User: What surface of the target does this nanobody cover?

Target, a GIY-YIG nuclease family protein from Bacteroidota: MPCFTYILFSTRLNLFYVGVTNNIEKRLIEHNKFASCFTSTGVPWTLLWSTSKTDRKSAERLESRLKNLTRKRKIEFMIKYKDGISQELSIKILNQLM

Starting nanobody: QVQLQESGGGLVQAGGSLRLSCAASGTILSSYHSGWYRQAPGKEREFVATIFPRDITNYADSVKGRFTISRDNAKNTVYLQMNSLKPEDTAVYYCAVGGDIINDWKYWGQGTQVTVSS

The two are predicted to dock like this:
Amino acid sequence: MPCFTYILFSTRLNLFYVGVTNNIEKRLIEHNKFASCFTSTGVPWTLLWSTSKTDRKSAERLESRLKNLTRKRKIEFMIKYKDGISQELSIKILNQLM
Amino acid sequence: QVQLQESGGGLVQAGGSLRLSCAASGTILSSYHSGWYRQAPGKEREFVATIFPRDITNYADSVKGRFTISRDNAKNTVYLQMNSLKPEDTAVYYCAVGGDIINDWKYWGQGTQVTVSS
């Protein structure tokens, strides 16, 4: 089954969220509506980047790689693999974070 | 190398207070989220409190109004002030520090025991 690795950003916290899901749109709504007590502090979350993988294990391997990157390298990664950038706002955020 | 050292645990009677400390080296606490988790015997580790950059805080419902998380940037130390303690608060308390990813706690302390007697 296809799975997505995705990266969200909270301007409020200046922090990322990295995750895996079968349905990005549904997951983003959950993060922004009433996710957990922990992640609700960062609302609104903006989708910056995503990519599909053929299975969950492949998506989880990418998730682990991204979590091990420095902040600078995560930003460089998203810009290098620009097909994954989700929207014009995501580009603006990435440019400001550079 | 990041190191976290908890202190301040111990035995206290119900209704009492304790202050836990977590001194960090090898990281800057004001740049990342840090927090406290706890684990009672036979239970899963549970969230207690988090402090984020700009001193934004968040608490588990079970401790709201009784516990206060704070940070001293000069000492690079995060604190948990625990008031109105109950026997249900008995657990090993762990300090945790994240990085730039909110859902990735990179470093954990060794834990400090808090025991609340009735």

Expert: It covers the target's strand around L15 to V18, the loop at R12 and L13, and helical patches around F38 and K67 to K74. Numbering is sequential along each chain, not an antibody scheme. All structures and binding outcomes here are computed predictions, not measurements.

User: The starting nanobody is the template, our running best. What happens with T to Y at position 50 and D to F at position 100?

Expert: The modelled interface deteriorates sharply, with no reliable pose. In the template, T50 rests against target F38, while D100 forms a backbone hydrogen bond with target F16 and a salt bridge with K74. Added bulk or lost charge could be responsible.

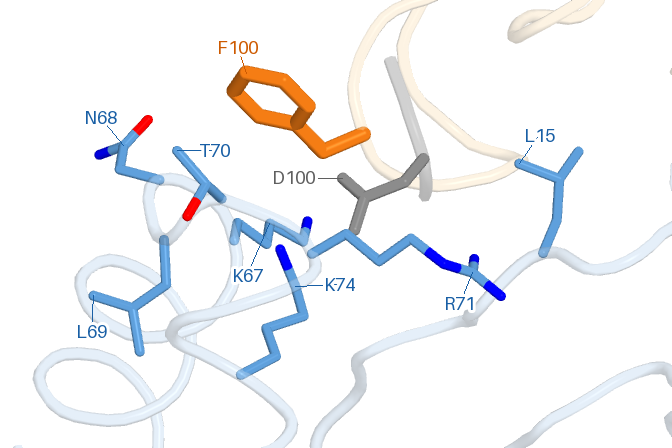
D to F at position 100 near target R71 and K74, with old side chains gray, new ones orange and target residues blue. In every panel, a dashed line is a polar contact in that particular model; the discussion ignores those that don't recur across predictions.

User: What about I to F at position 56 and I to V at position 101?

Expert: This candidate is predicted to bind better and becomes the template. F56, in CDR2, keeps target R12 and L13 and also reaches T41. The smaller V101, in CDR3, retains its contacts, including target F16, V18 and K74. Either substitution could supply the gain.

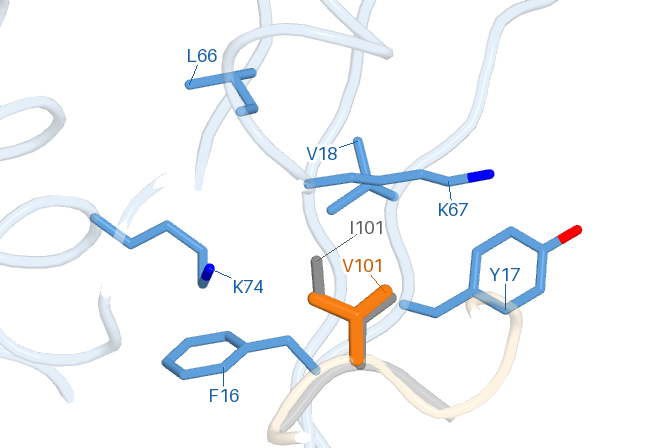
I to V at position 101, by target F16, Y17 and V18.

User: And D to E at position 100?

Expert: The modelled interaction is essentially unchanged, so the template stays. The longer acid keeps the backbone bond to target F16 and moves its salt bridge from K74 to R71, while binder V101 loses touch with K74. Either basic partner seems to serve.

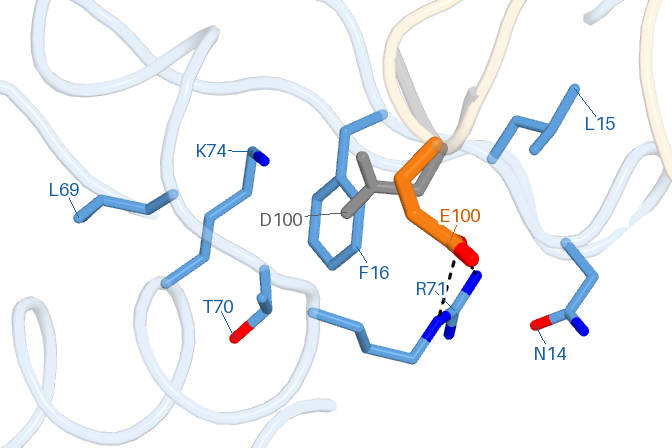
D to E at position 100, by target F16, R71 and K74.

User: How do H to Y at position 33 and N to Y at position 58 fare?

Expert: They outperform in silico, and both are carried forward. In CDR1, H33 only grazes target L15 and F38, whereas Y33 settles against L15. Y58 trades hydrogen bonds with target C37 and T41 for one to the S36 backbone, and adds contact with F38. Binder N103 loses target Y17 and V18, but the extra aromatic packing may outweigh that.

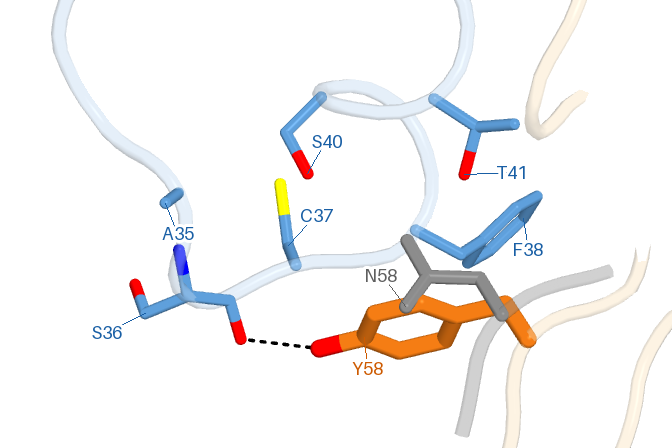
N to Y at position 58, by target S36, C37 and F38.

User: What does D to M at position 100 do?

Expert: The modelled interaction gets much weaker. M100 keeps the backbone bond to target F16 and still touches R71, but forms no salt bridge. Binder V101 loses target K74, as it does with the tolerated E100, so the missing negative charge is the likelier cause.

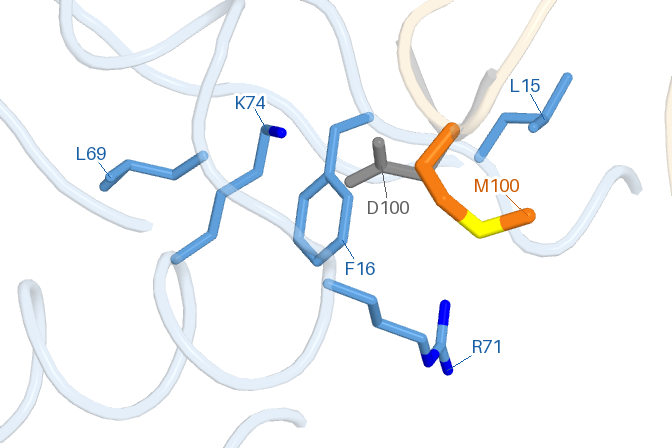
D to M at position 100, by target R71 and K74.

User: And V to P at position 101 with D to I at position 104?

Expert: Predicted binding is far worse, and no dependable pose emerges. In the template, V101 lies along the target's strand and D104 touches target K67. Proline may distort the CDR3 backbone, and isoleucine removes a negative charge beside a lysine.

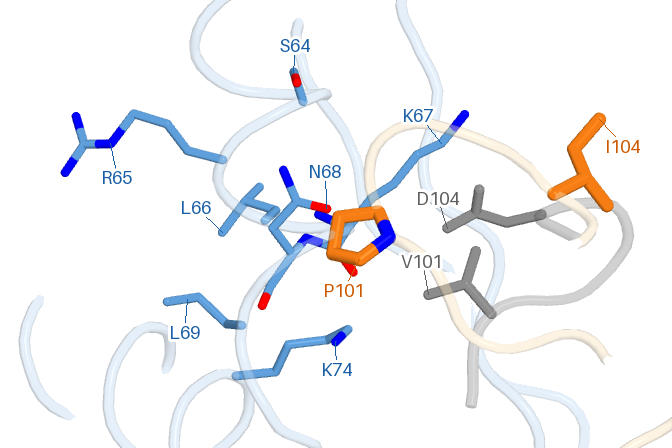
V to P at position 101 and D to I at position 104, overlaid on the earlier pose near target K67 and K74.

User: What about R to S at position 54 and I to L at position 102?

Expert: This pair underperforms badly in silico. S54 preserves the hydrogen bond to the target's R12 backbone. L102 gains target L13 but loses Y17, and binder F52 and Y58 shed contacts too. Leucine's different branching may fit this hydrophobic patch poorly, though losing the arginine could also matter.

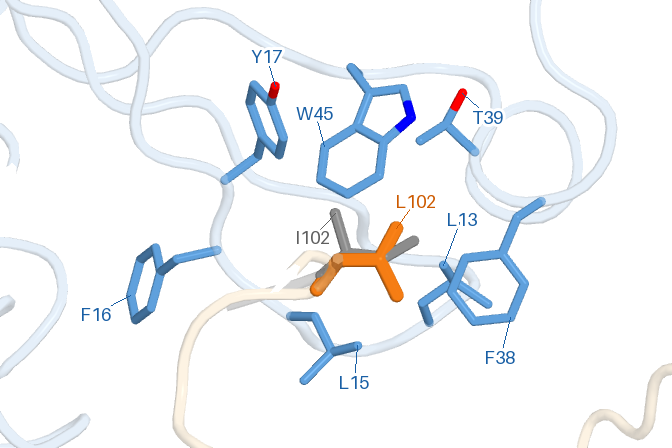
I to L at position 102, among target L13, Y17, F38 and W45.

User: Now take P to I at position 53, F to I at position 56 and N to D at position 103.

Expert: The modelled interface improves, making this the template. I53 packs against target L13, where proline makes no lasting contact. I56 keeps target R12 and L13 but gives up T41, which binder Y58 picks up while losing its S36 bond. D103 touches target F38 as N103 does. Fuller burial of L13 is a plausible, unisolated reason.

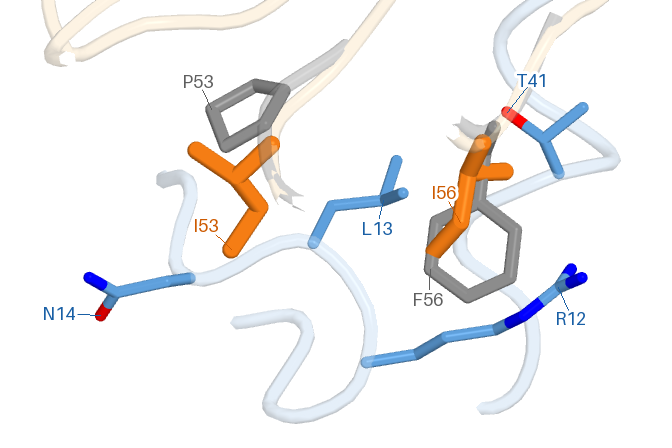
F to I at position 56 and P to I at position 53, by target R12 and L13.

User: How about I to P at position 53 with Y to H at position 58?

Expert: The candidate is predicted to bind worse. P53 gives up target L13. H58 still touches target C37 and F38 and hydrogen bonds to T41. The result fits a useful role for I53, although the smaller ring at 58 may contribute.

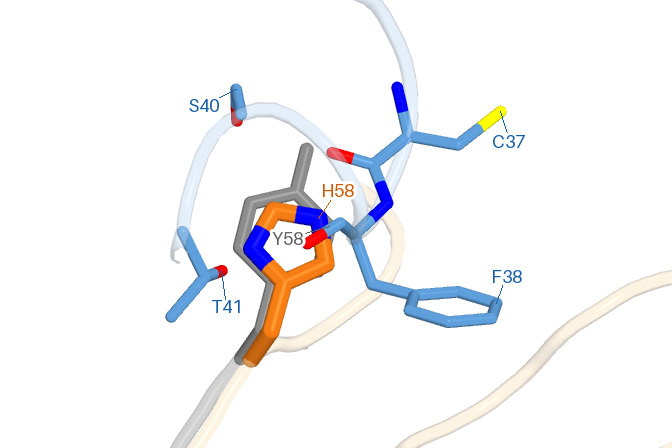
Y to H at position 58, by target C37, F38 and T41.

User: What follows from F to W at position 52?

Expert: The modelled interaction gets weaker. W52 keeps target L13, L15, F38 and T41, and even adds a hydrogen bond to T41, but binder I56 loses L13. The larger ring may crowd its neighbour.

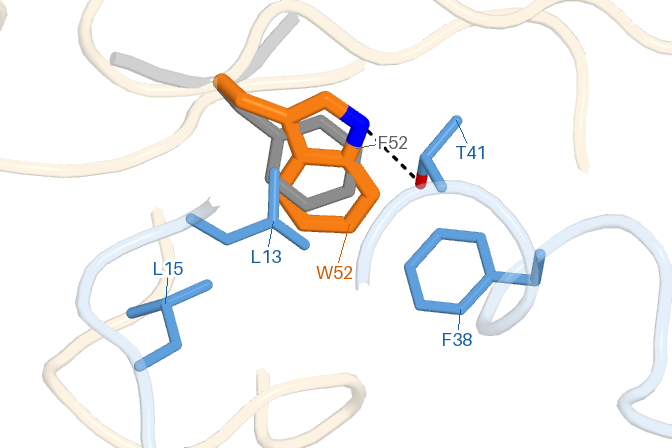
F to W at position 52, among target L13, L15, F38 and T41.

User: And D to T at position 100 with I to P at position 102?

Expert: Predicted binding is much worse, without a trustworthy pose. In the template, both positions form backbone hydrogen bonds with target F16. Proline has no amide hydrogen to donate, and threonine cannot form the salt bridge to target K74, so both are suspect.

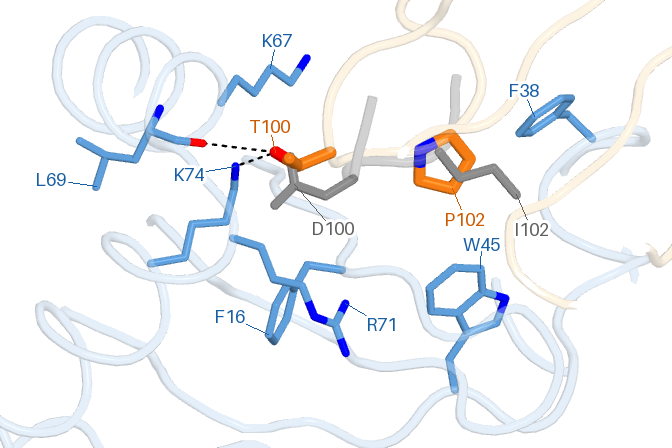
I to P at position 102 and D to T at position 100, near target F16, W45 and K74.

User: What about Y to M at position 58 and D to E at position 104?

Expert: In silico performance is about level, and neither is kept. M58 covers target C37, F38 and T41 without tyrosine's bond to the C37 backbone. E104 gains a salt bridge to target K67, while binder K106 loses its bond to that residue's backbone. Gains and losses may cancel.

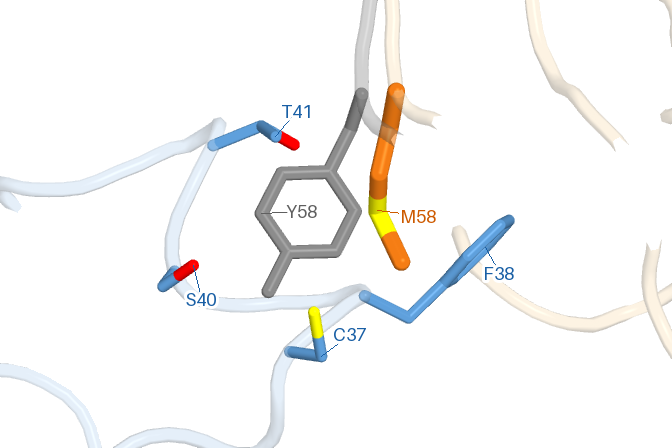
Y to M at position 58, by target C37, F38 and T41.

User: How do Y to K at position 33 and I to L at position 53 do?

Expert: The modelled interface deteriorates severely, leaving no credible pose. The template's Y33 and I53 cover target L15 and L13. A charge against that nonpolar surface seems the harsher change, but the two are not separated.

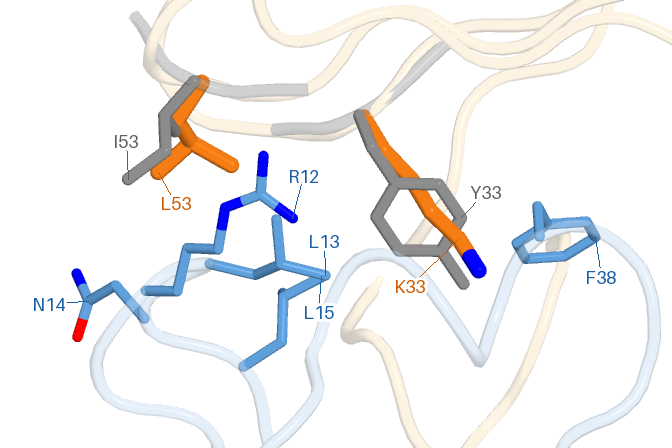
I to L at position 53 and Y to K at position 33, overlaid on the earlier pose near target L13 and L15.

User: And Y to H at position 58 with I to K at position 102?

Expert: These underperform in silico. H58 retains only target T41. K102 keeps the backbone bond to target F16 but loses Y17, F38 and T39. Binder F47, F52 and D103 also lose F38, suggesting that the hydrophobic cluster around it loosens.

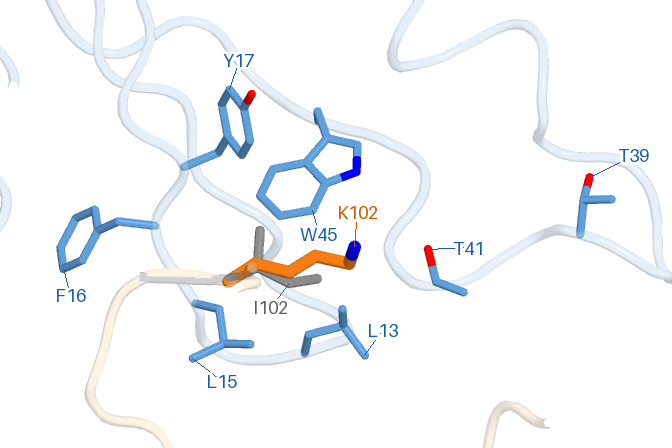
I to K at position 102, by target L15, Y17 and W45.

User: What happens with T to S at position 50, G to S at position 99 and I to V at position 102?

Expert: The candidate is predicted to bind far worse, and its placement is uncertain. Positions 50 and 102 each lose a carbon that may help cover target F38. G99 only brushes target L15, and a side chain there might not fit.

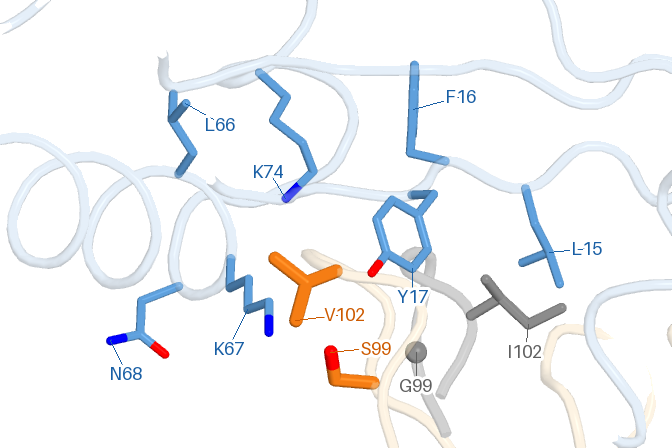
I to V at position 102 and G to S at position 99, overlaid on the earlier pose near target L15 and Y17.

User: What about G to S at position 99, V to R at position 101 and D to E at position 103?

Expert: The modelled interaction gets far weaker, with no settled pose. The template's V101 fits against target F16, V18 and K74, where a long, positive arginine probably suits poorly. S99, or lengthening the acid beside target F38, could share the blame.

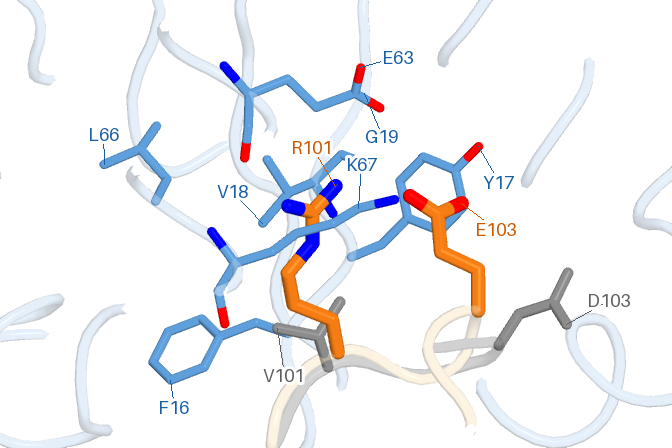
V to R at position 101 and D to E at position 103, overlaid on the earlier pose near target F16, V18 and K67.

User: And Y to W at position 33 with Y to F at position 58?

Expert: The modelled interface deteriorates. W33 adds target F38 to its L15 contact, while F58 keeps its packing but loses the bond to the target's C37 backbone. The level candidate with M58 also lacks that bond, so the contacts leave this result unexplained.

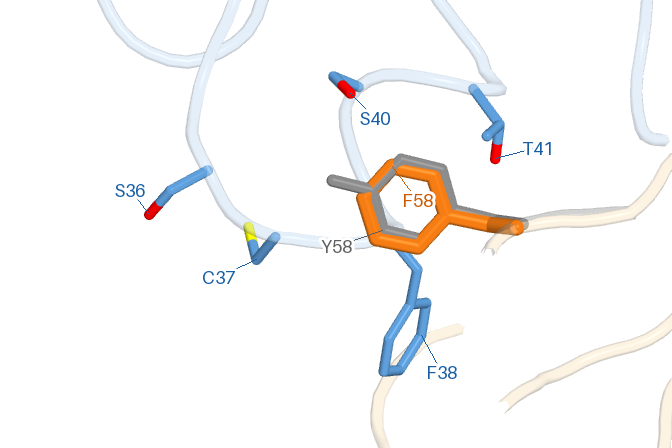
Y to F at position 58, by target C37, F38 and T41.

User: What does T to I at position 50 do?

Expert: It is predicted to bind better and becomes the template. I50 packs against target F38 as threonine does, although binder W105 loses that contact. Replacing a hydroxyl with hydrocarbon probably suits the aromatic ring.

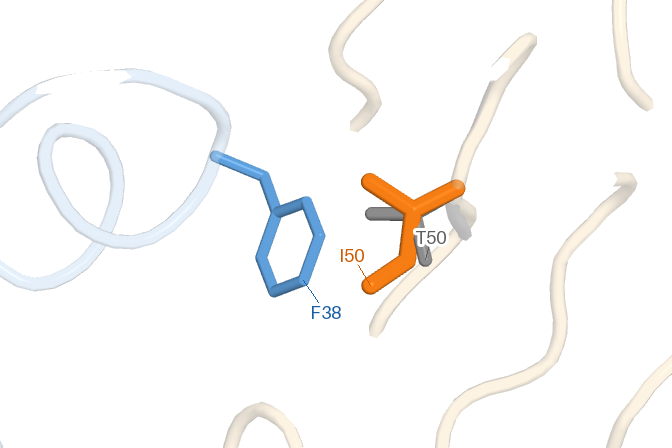
T to I at position 50, beside target F38.

User: Which design is best overall?

Expert: This latest template, which far outperforms the start in silico and has a confidently predicted interface. Its new residues are Y33, I50, I53, Y58, V101 and D103.

Final nanobody: QVQLQESGGGLVQAGGSLRLSCAASGTILSSYYSGWYRQAPGKEREFVAIIFIRDITYYADSVKGRFTISRDNAKNTVYLQMNSLKPEDTAVYYCAVGGDVIDDWKYWGQGTQVTVSS

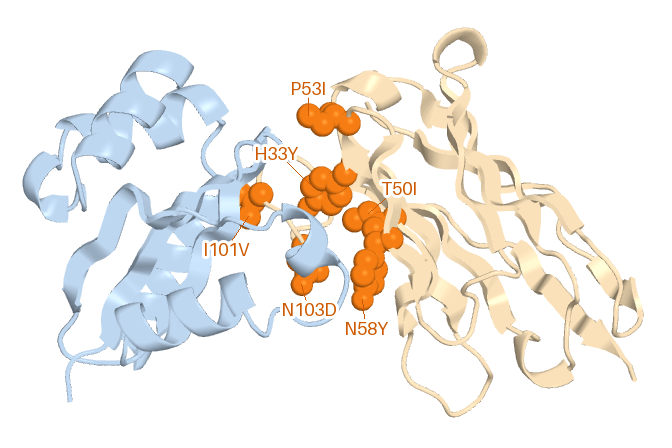
The whole final complex, target pale blue and binder pale orange, with side chains that differ from the start as orange spheres.

User: What does this target want from a binder?

Expert: The predictions favor nonpolar cover over target L13, L15 and F38, supplied by binder Y33, I50, F52, I53, I56, Y58 and I102. In CDR3, they favor backbone bonds from positions 100 and 102 to target F16, a compact hydrophobic residue at 101, and an acid at 100 facing target K74 or R71.

They disfavor a neutral residue at 100 and tryptophan at 52. With less certainty, because these come in combinations, they also disfavor proline or positive charge at 101 and 102, lysine at 33, serine at 99, and even conservative replacements of I102.